Design review of a minibinder against a Pseudomonadota sulfurtransferase

A tyrosine on one helix of this sulfurtransferase marks the binding site. Around it lie a methionine, several charged side chains and a proline-glycine loop, while a second loop offers an isoleucine, a lysine and a phenylalanine. The binder is a 75-residue helical miniprotein. Every structure and binding effect described here is predicted by computation, not measured.

Target sequence: MNQTAQSFPNAPAGWRTEDAETLARELGINLTEHHWELIQALQDYYAKVEFPNLRQIKDALDEKFHHCGGMKYLYELLPGGPVAQGCRLAGLKVPAGAIDKSFGSVA

Starting binder: SLEGFSPEEQRILYEAIFFAEYGSKIPVSQFSDEEFAVRSVADEFTVEEVKNMSEEQKKQLIELVKEELRKLEQQ

Predicted complex (target, then binder):
């Protein structure tokens, strides 16, 4: 049962808030309203963008949580990384890093 | 090999490898802005990817760290 005021209209098929709660317990994370807002923001981004971009995700999350301290605050919420752990909690695959694409040949 | 990189660049590259392995075990409050920029960029890759960077990839990683640091300093 969802214990947050957030709704998840863009959740991946088959995803339930219970999935996030189960994973958070395994990770030792106590889910707060900011965690649910981060999950919702990730699902909303993936629904609006055909090709998810790691840099755009980092920028969007940093902006959304700017008044709380931005990316530094997000690392406090999710010490293993807000994008990596956030995507796992949201039922999403982490996009390939921009460095990986830049490291590839441009020929 | 770190030949051809300045001491600051070598520090960034060393830190990237270290944080890729151990960054999640360090409270964010203990990072300087430079260290956090390195951690943030390093988190985009696996430890093996960071350890096996070509010289060109090392240059690209350094530039991304510098860009992240500039963003932090603009806050």

At the start, F36, R39 and D43 of binder helix 2 and V28 of the preceding loop gather around that tyrosine, target Y75. Binder D33, E44 and E68 pair with the target's basic residues, and binder F45 and L64 rest on target I99. Each round mutates the template, meaning the best binder so far, and its mutations are kept only if the result comes out ahead.

Round 1 makes S24M/R39Y. Binder S24, in helix 1, grazes target P79 and G80, while R39 lies against target Y75 and hydrogen-bonds to the P79 backbone. The pair comes out far behind in the prediction. M24 reaches target K101 and Y39 stays on Y75, but the P79 bond goes, and the binder shifts, taking F45 and L64 off target I99. Either loss may contribute.

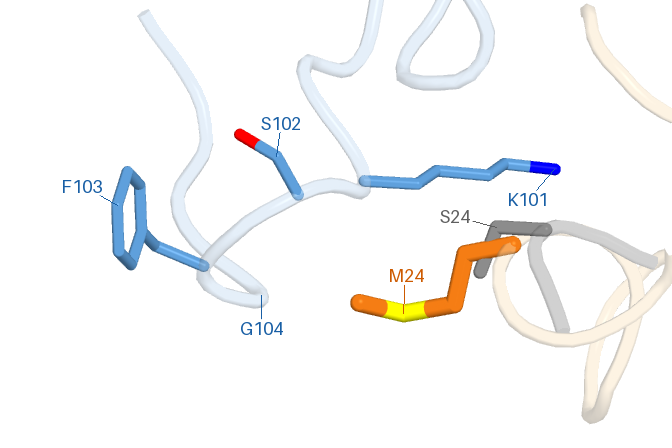
S24M near target K101 and F103, with the old binder laid onto the new pose, the old side chain gray, the new one orange and target residues blue. These views use one predicted model apiece and draw its polar contacts as dashes; the description keeps to bonds found in a majority of the models.

Round 2 tries F36Y/L64E. Binder F36 sits against target M71, K72 and Y75, and L64, in helix 4, against I99. The prediction puts this variant far behind. In a shifted pose, Y36 bonds to the target K72 backbone but leaves M71, and E64 turns to target R55. Both mutations exchange nonpolar packing for polar contacts, probably a poor trade here.

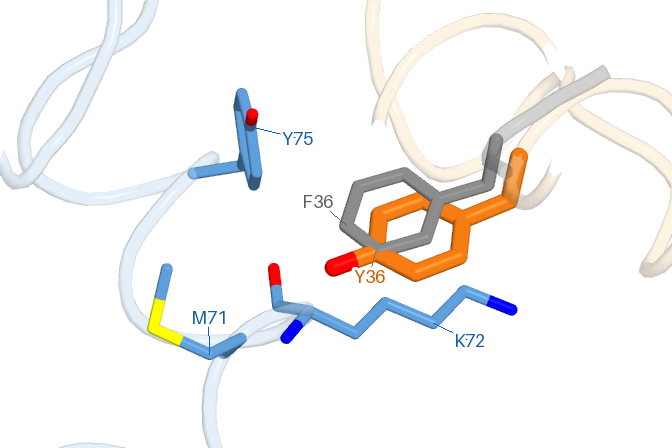
F36Y beside target M71, K72 and Y75.

Round 3 brings V41E/Q75I. Binder V41, in helix 2, brushes target K58, and the terminal Q75 brushes target D62. The result comes out behind. E41 forms a salt bridge with target R55 and I75 meets target G69, but the binder moves, losing packing on I99 and a hydrogen bond to K58. Those losses may outweigh the gains.

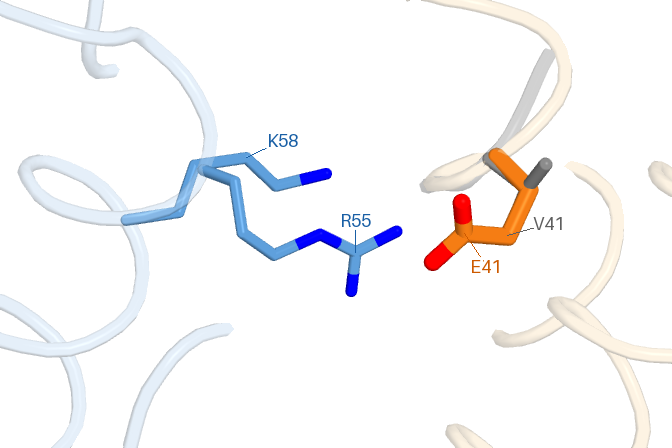
V41E with target R55 and K58, the old binder laid onto the new pose.

Round 4 makes D43K/L64F. Binder D43 both touches and hydrogen-bonds to target Y75, and L64 contacts target I99. This design falls far behind in the prediction. No reliable pose emerges, so its contacts are unknown. Lysine cannot accept a hydrogen bond from tyrosine as aspartate can, though the bulkier F64 could also be responsible.

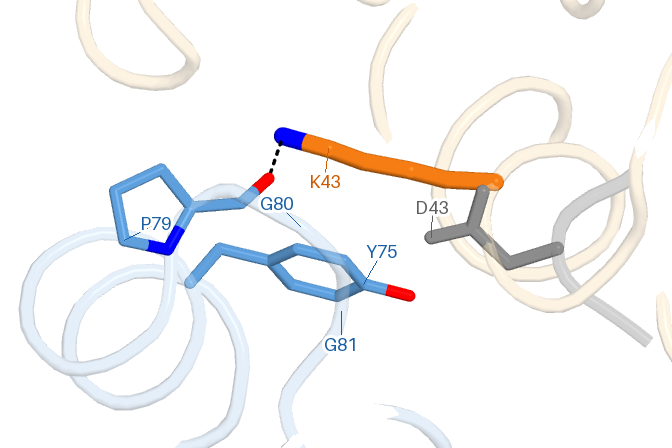
D43K with target Y75, P79, G80 and G81.

Round 5 tests S24M/Q57Y. Binder S24 lightly touches target P79 and G80, and Q57, in helix 4, leans on target F103. It comes out far behind. M24 now presses on P79 and G80, Y57 finds no stable partner, and binder L64 leaves target I99 as the pose changes. Methionine may be too long for position 24.

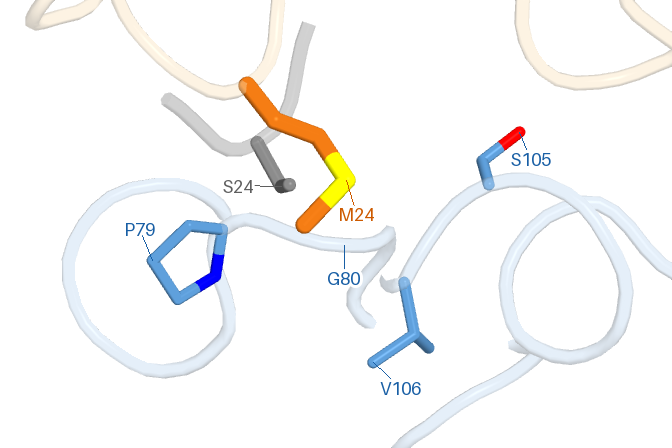
S24M with target P79, G80, S105 and V106.

Round 6 introduces Y14R/E68D. Binder Y14, in helix 1, has no lasting target contact, and E68, in helix 4, pairs with target R55. The variant comes out ahead in the prediction and becomes the template. R14 also stays clear of the target, and D68 keeps the salt bridge. Binder V28 and E44 gain packing on target E76 and K58 respectively, although L64 leaves I99. The shorter acid may seat the binder better, but its effect cannot be separated from that of R14.

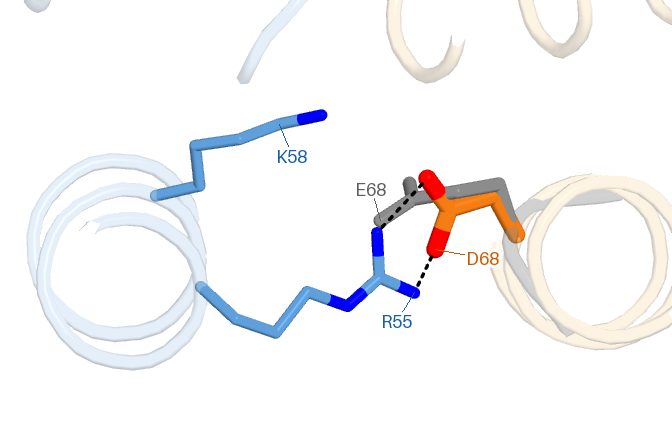
E68D with target R55 and K58, the old binder laid onto the new pose.

Round 7 makes F36Y/E67I. Binder F36 contacts target M71, K72 and Y75, and E67, in helix 4, has a salt bridge to target R55 in this template. The pair lands far behind. Y36 again loses M71, and I67 scarcely reaches R55. A hydroxyl may be unwelcome beside the target methionine, and the missing charge pair could add to the cost.

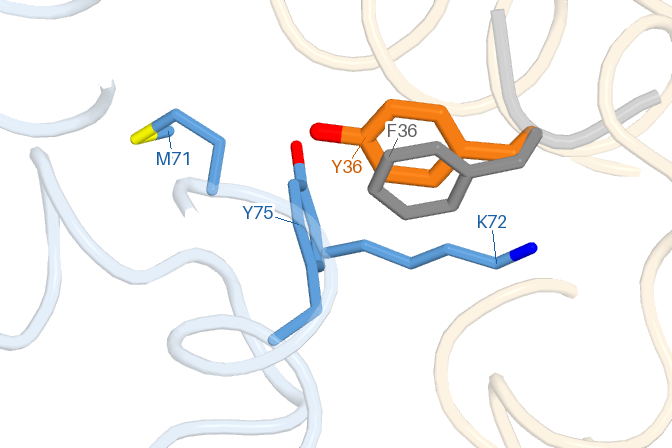
F36Y among target M71, K72 and Y75.

Round 8 tries V41Q/K71Y. Binder V41 grazes target R55 and K58, while binder K71, in helix 4, pairs with target D59 close to the like-charged R55. In the prediction it comes out far behind. Neither new residue holds a target contact, and binder E44 loses its bridge to R55. Broken salt bridges seem to cost more than any relief from repulsion returns.

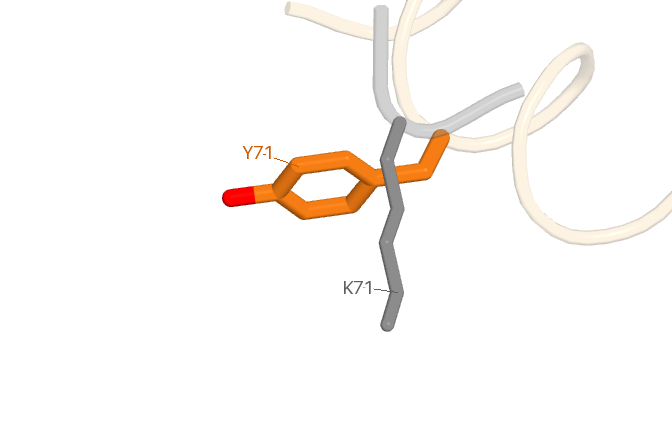
K71Y, with the old binder laid onto the new pose and no target residue near enough to draw.

Round 9 makes A20G/R39A. Binder A20, in helix 1, just reaches target K101, and R39 engages target Y75 and P79. The design comes out behind. Both positions lose touch with the target and the pose shifts. Alanine probably lacks the reach needed at 39, and glycine may loosen helix 1.

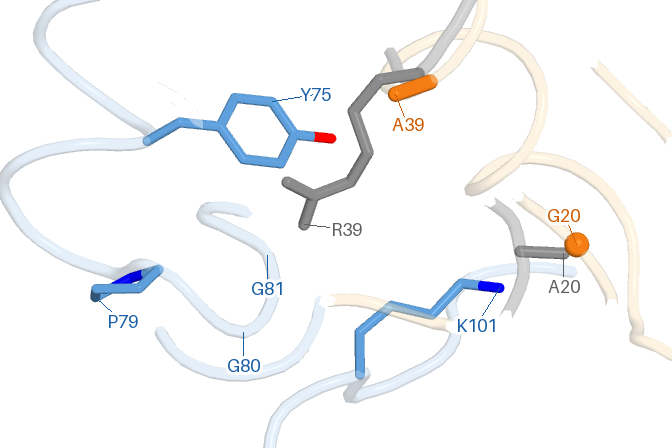
R39A and A20G with target Y75, P79 and K101.

Round 10 brings K25T/D43W. Binder K25, in helix 1, has no regular partner, whereas D43 bonds to target Y75 and now also pairs with target K101. The prediction leaves this variant far behind. As with D43K, there is no dependable pose, which suggests that the small acid helps to position the binder, though neither replacement is tested alone.

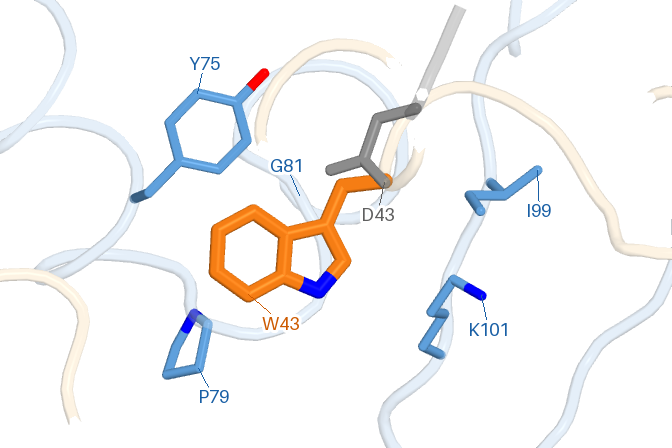
D43W with target Y75, P79, I99 and K101.

Round 11 tests S40Y/D68E. Binder S40, in helix 2, hydrogen-bonds to target K58 through both side chain and backbone, and D68 pairs with target R55. Together they come out far behind. Y40 keeps the backbone bond and lies against target K58, M71 and Y75, but the binder shifts, E68 disengages and the bridge to target D59 breaks. The rigid ring, the longer acid or both may displace helix 4.

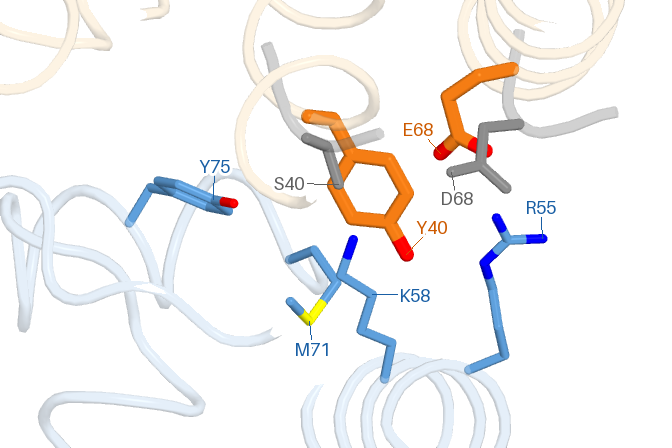
S40Y and D68E with target R55, K58, M71 and Y75.

Round 12 makes R39Y/T46S. Binder R39 spans target Y75 and P79, and T46, in the loop after helix 2, rests on target I99. This one finishes behind in the prediction. Y39 preserves the Y75 packing without the P79 bond, and S46 hardly meets I99. Packing alone apparently does not replace arginine, and threonine's lost methyl may matter too.

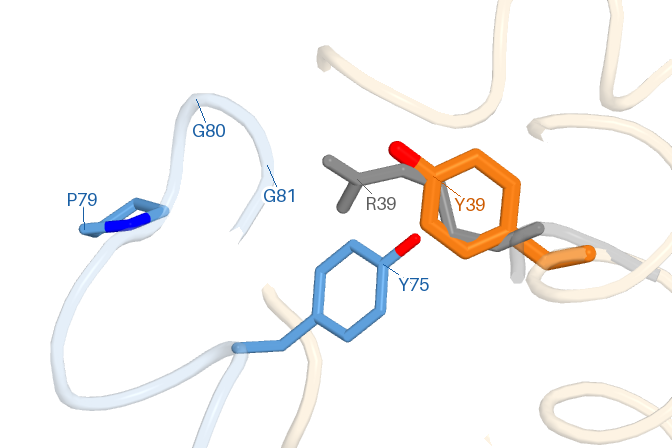
R39Y with target Y75, P79, G80 and G81.

Round 13 tries S24A/S40M. Binder S24 skims target P79, G80, K101 and S102, and S40 bonds to target K58. The pair comes out ahead and is carried forward as the template. A24 settles on K101, and M40 trades the K58 bonds for packing on target M71 and Y75. The backbones of binder A20 and D43 also gain bonds to target K101 and I99 respectively. Flexible methionine plausibly fits this nonpolar patch better than tyrosine does, though A24 may share the credit.

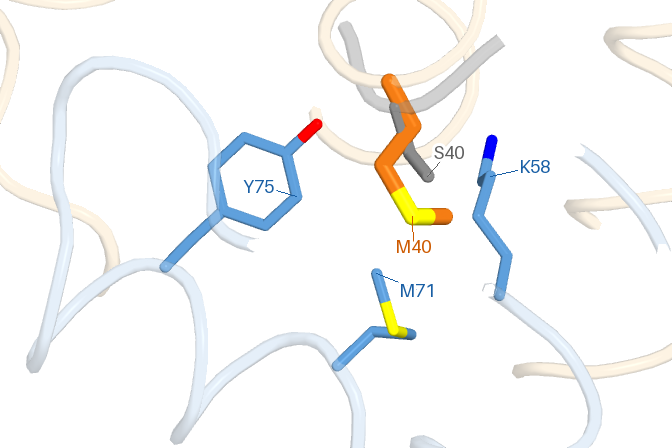
S40M with target K58, M71 and Y75.

Round 14 makes I17P/I62V, in binder helices 1 and 4, where neither isoleucine has a steady hold on the target. The prediction comes out about level, and the template stays. The new residues make no lasting contact either, which may explain the tolerance, although proline often disrupts a helix.

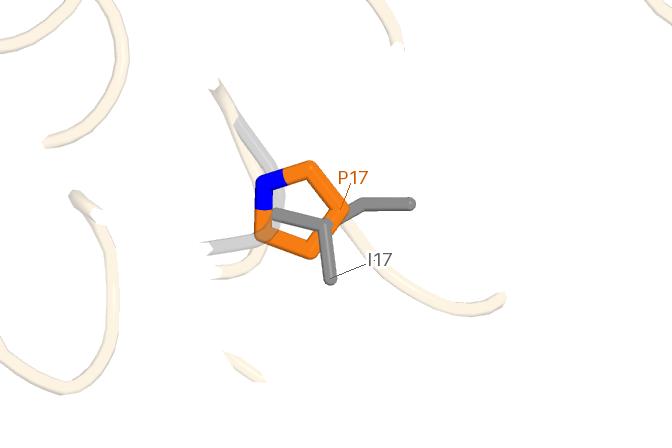
I17P, with no target residue near enough to draw.

Round 15 brings R39K/D68E. Binder R39 contacts target Y75 and P79, and D68 now bridges both target R55 and K58. The variant comes out behind. K39 retains arginine's contacts, but E68 holds neither partner, and binder K71 loses target D59. The contacts point toward the longer acid as the cause, without clearing the lysine.

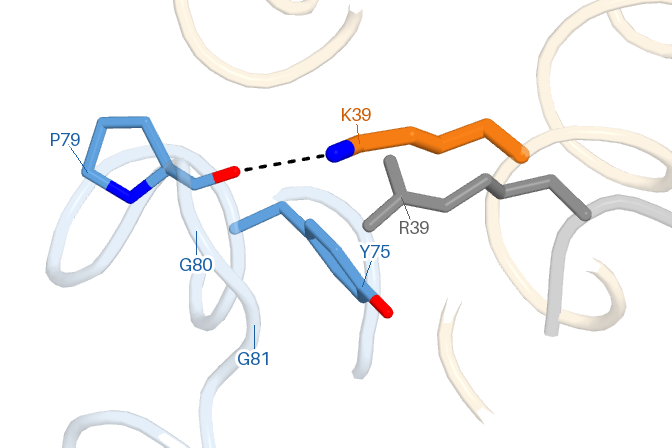
R39K with target Y75, P79, G80 and G81.

Round 16 tests V50I/K59R, in binder helices 3 and 4, at positions with no stable target contact. It comes out ahead in the prediction, and both mutations join the template. Neither new side chain engages the target. Elsewhere, binder F45 gains target G97 and I99 and the M40 backbone bonds to target K58, while the A20, A24 and D43 backbone or packing contacts gained in round 13 mostly lapse. An adjustment within the binder is possible, but the contacts do not explain the gain.

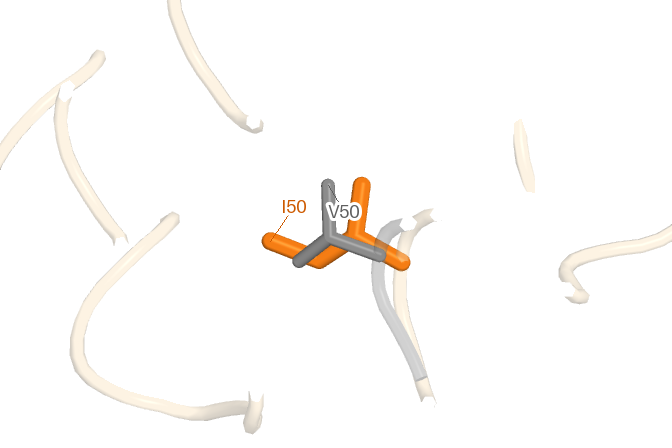
V50I, with the old binder laid onto the new pose and no target residue near enough to draw.

Round 17 makes L61K/Q75I. Binder L61, in helix 4, grazes target I99, and Q75 grazes target D62 and H66. The result is far behind. I75 packs against H66 and K61 has no steady partner, while a shift pulls binder F45 and Q57 off I99. A charge beside this nonpolar cluster may unsettle it.

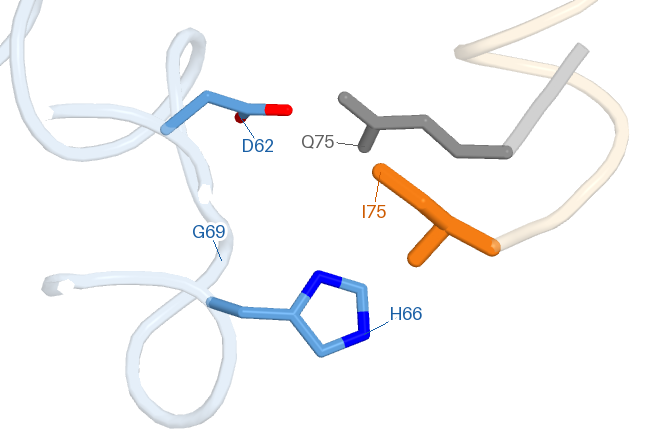
Q75I with target D62, H66 and G69.

Round 18 tries F45L/D68Y. Binder F45, in the loop after helix 2, covers target G97 and I99, and D68 pairs with target R55 and K58. The prediction places the design behind. L45 touches I99 and K101, Y68 offers only a hydrogen bond to K58, and binder E44 loses its bridge to R55. Poorer charge matching is a likely reason, perhaps compounded by the lost ring at 45.

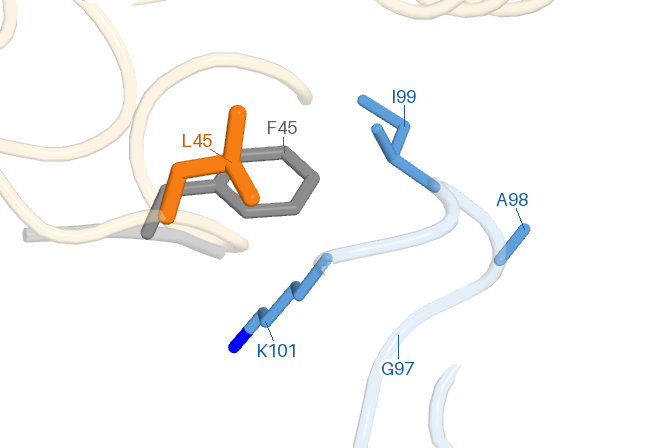
F45L with target G97, A98, I99 and K101.

Round 19 makes Q60V/L72Q, both in binder helix 4. Q60 lies on target I99 and bonds to the D100 backbone, and L72 brushes target K72. The pair comes out behind. V60 loses both contacts and Q72 remains marginal, while binder Q75 gains target D62 and H66. Valine probably lacks the length and hydrogen bonding that suit position 60.

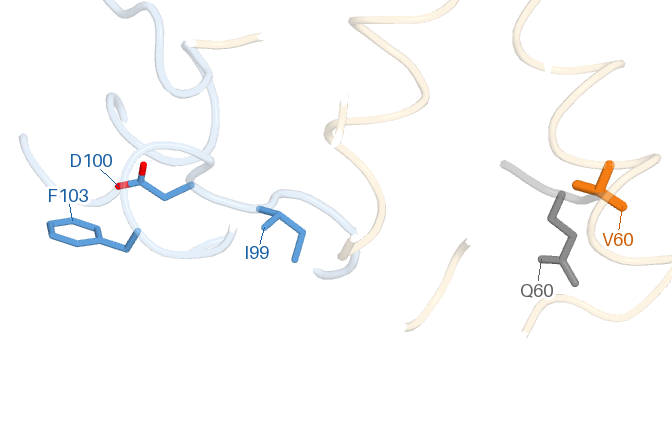
Q60V with target I99, D100 and F103.

The best design overall is the template from round 16, carrying Y14R/S24A/S40M/V50I/K59R/E68D. It comes out far ahead of the start in the prediction, and its interface is modelled with confidence.

Final binder: SLEGFSPEEQRILREAIFFAEYGAKIPVSQFSDEEFAVRMVADEFTVEEIKNMSEEQKRQLIELVKEDLRKLEQQ

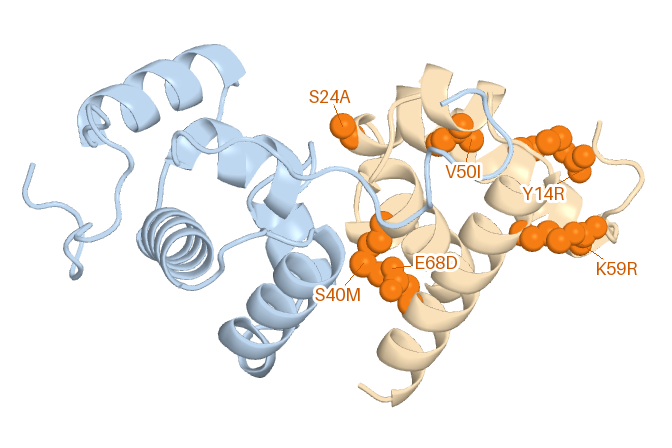
The whole final complex, with the target pale blue, the binder pale orange and side chains that differ from the start as orange spheres.

The predictions favor a binder that surrounds target Y75 and covers the adjoining M71. That means phenylalanine at binder position 36, a long basic side chain at 39 reaching the target P79 backbone, flexible methionine at 40 and aspartate at 43, with V28 alongside. They also favor matched charges: binder E44 and the short acid D68 against target R55 and K58, binder D33 against target K72, and binder K71 against target D59. Target I99 is best covered by binder F45, M53, Q57, Q60 and L64, with Q60 also bonding to the neighboring backbone.

Because mutations come in pairs, each single preference is an inference. With that caution, the predictions disfavor tyrosine at binder positions 36, 39 or 40, methionine at 24, replacing D43, lengthening D68, and charges at 61 or 64. New contacts at the binder's tail do not make up for losing the packing around target I99.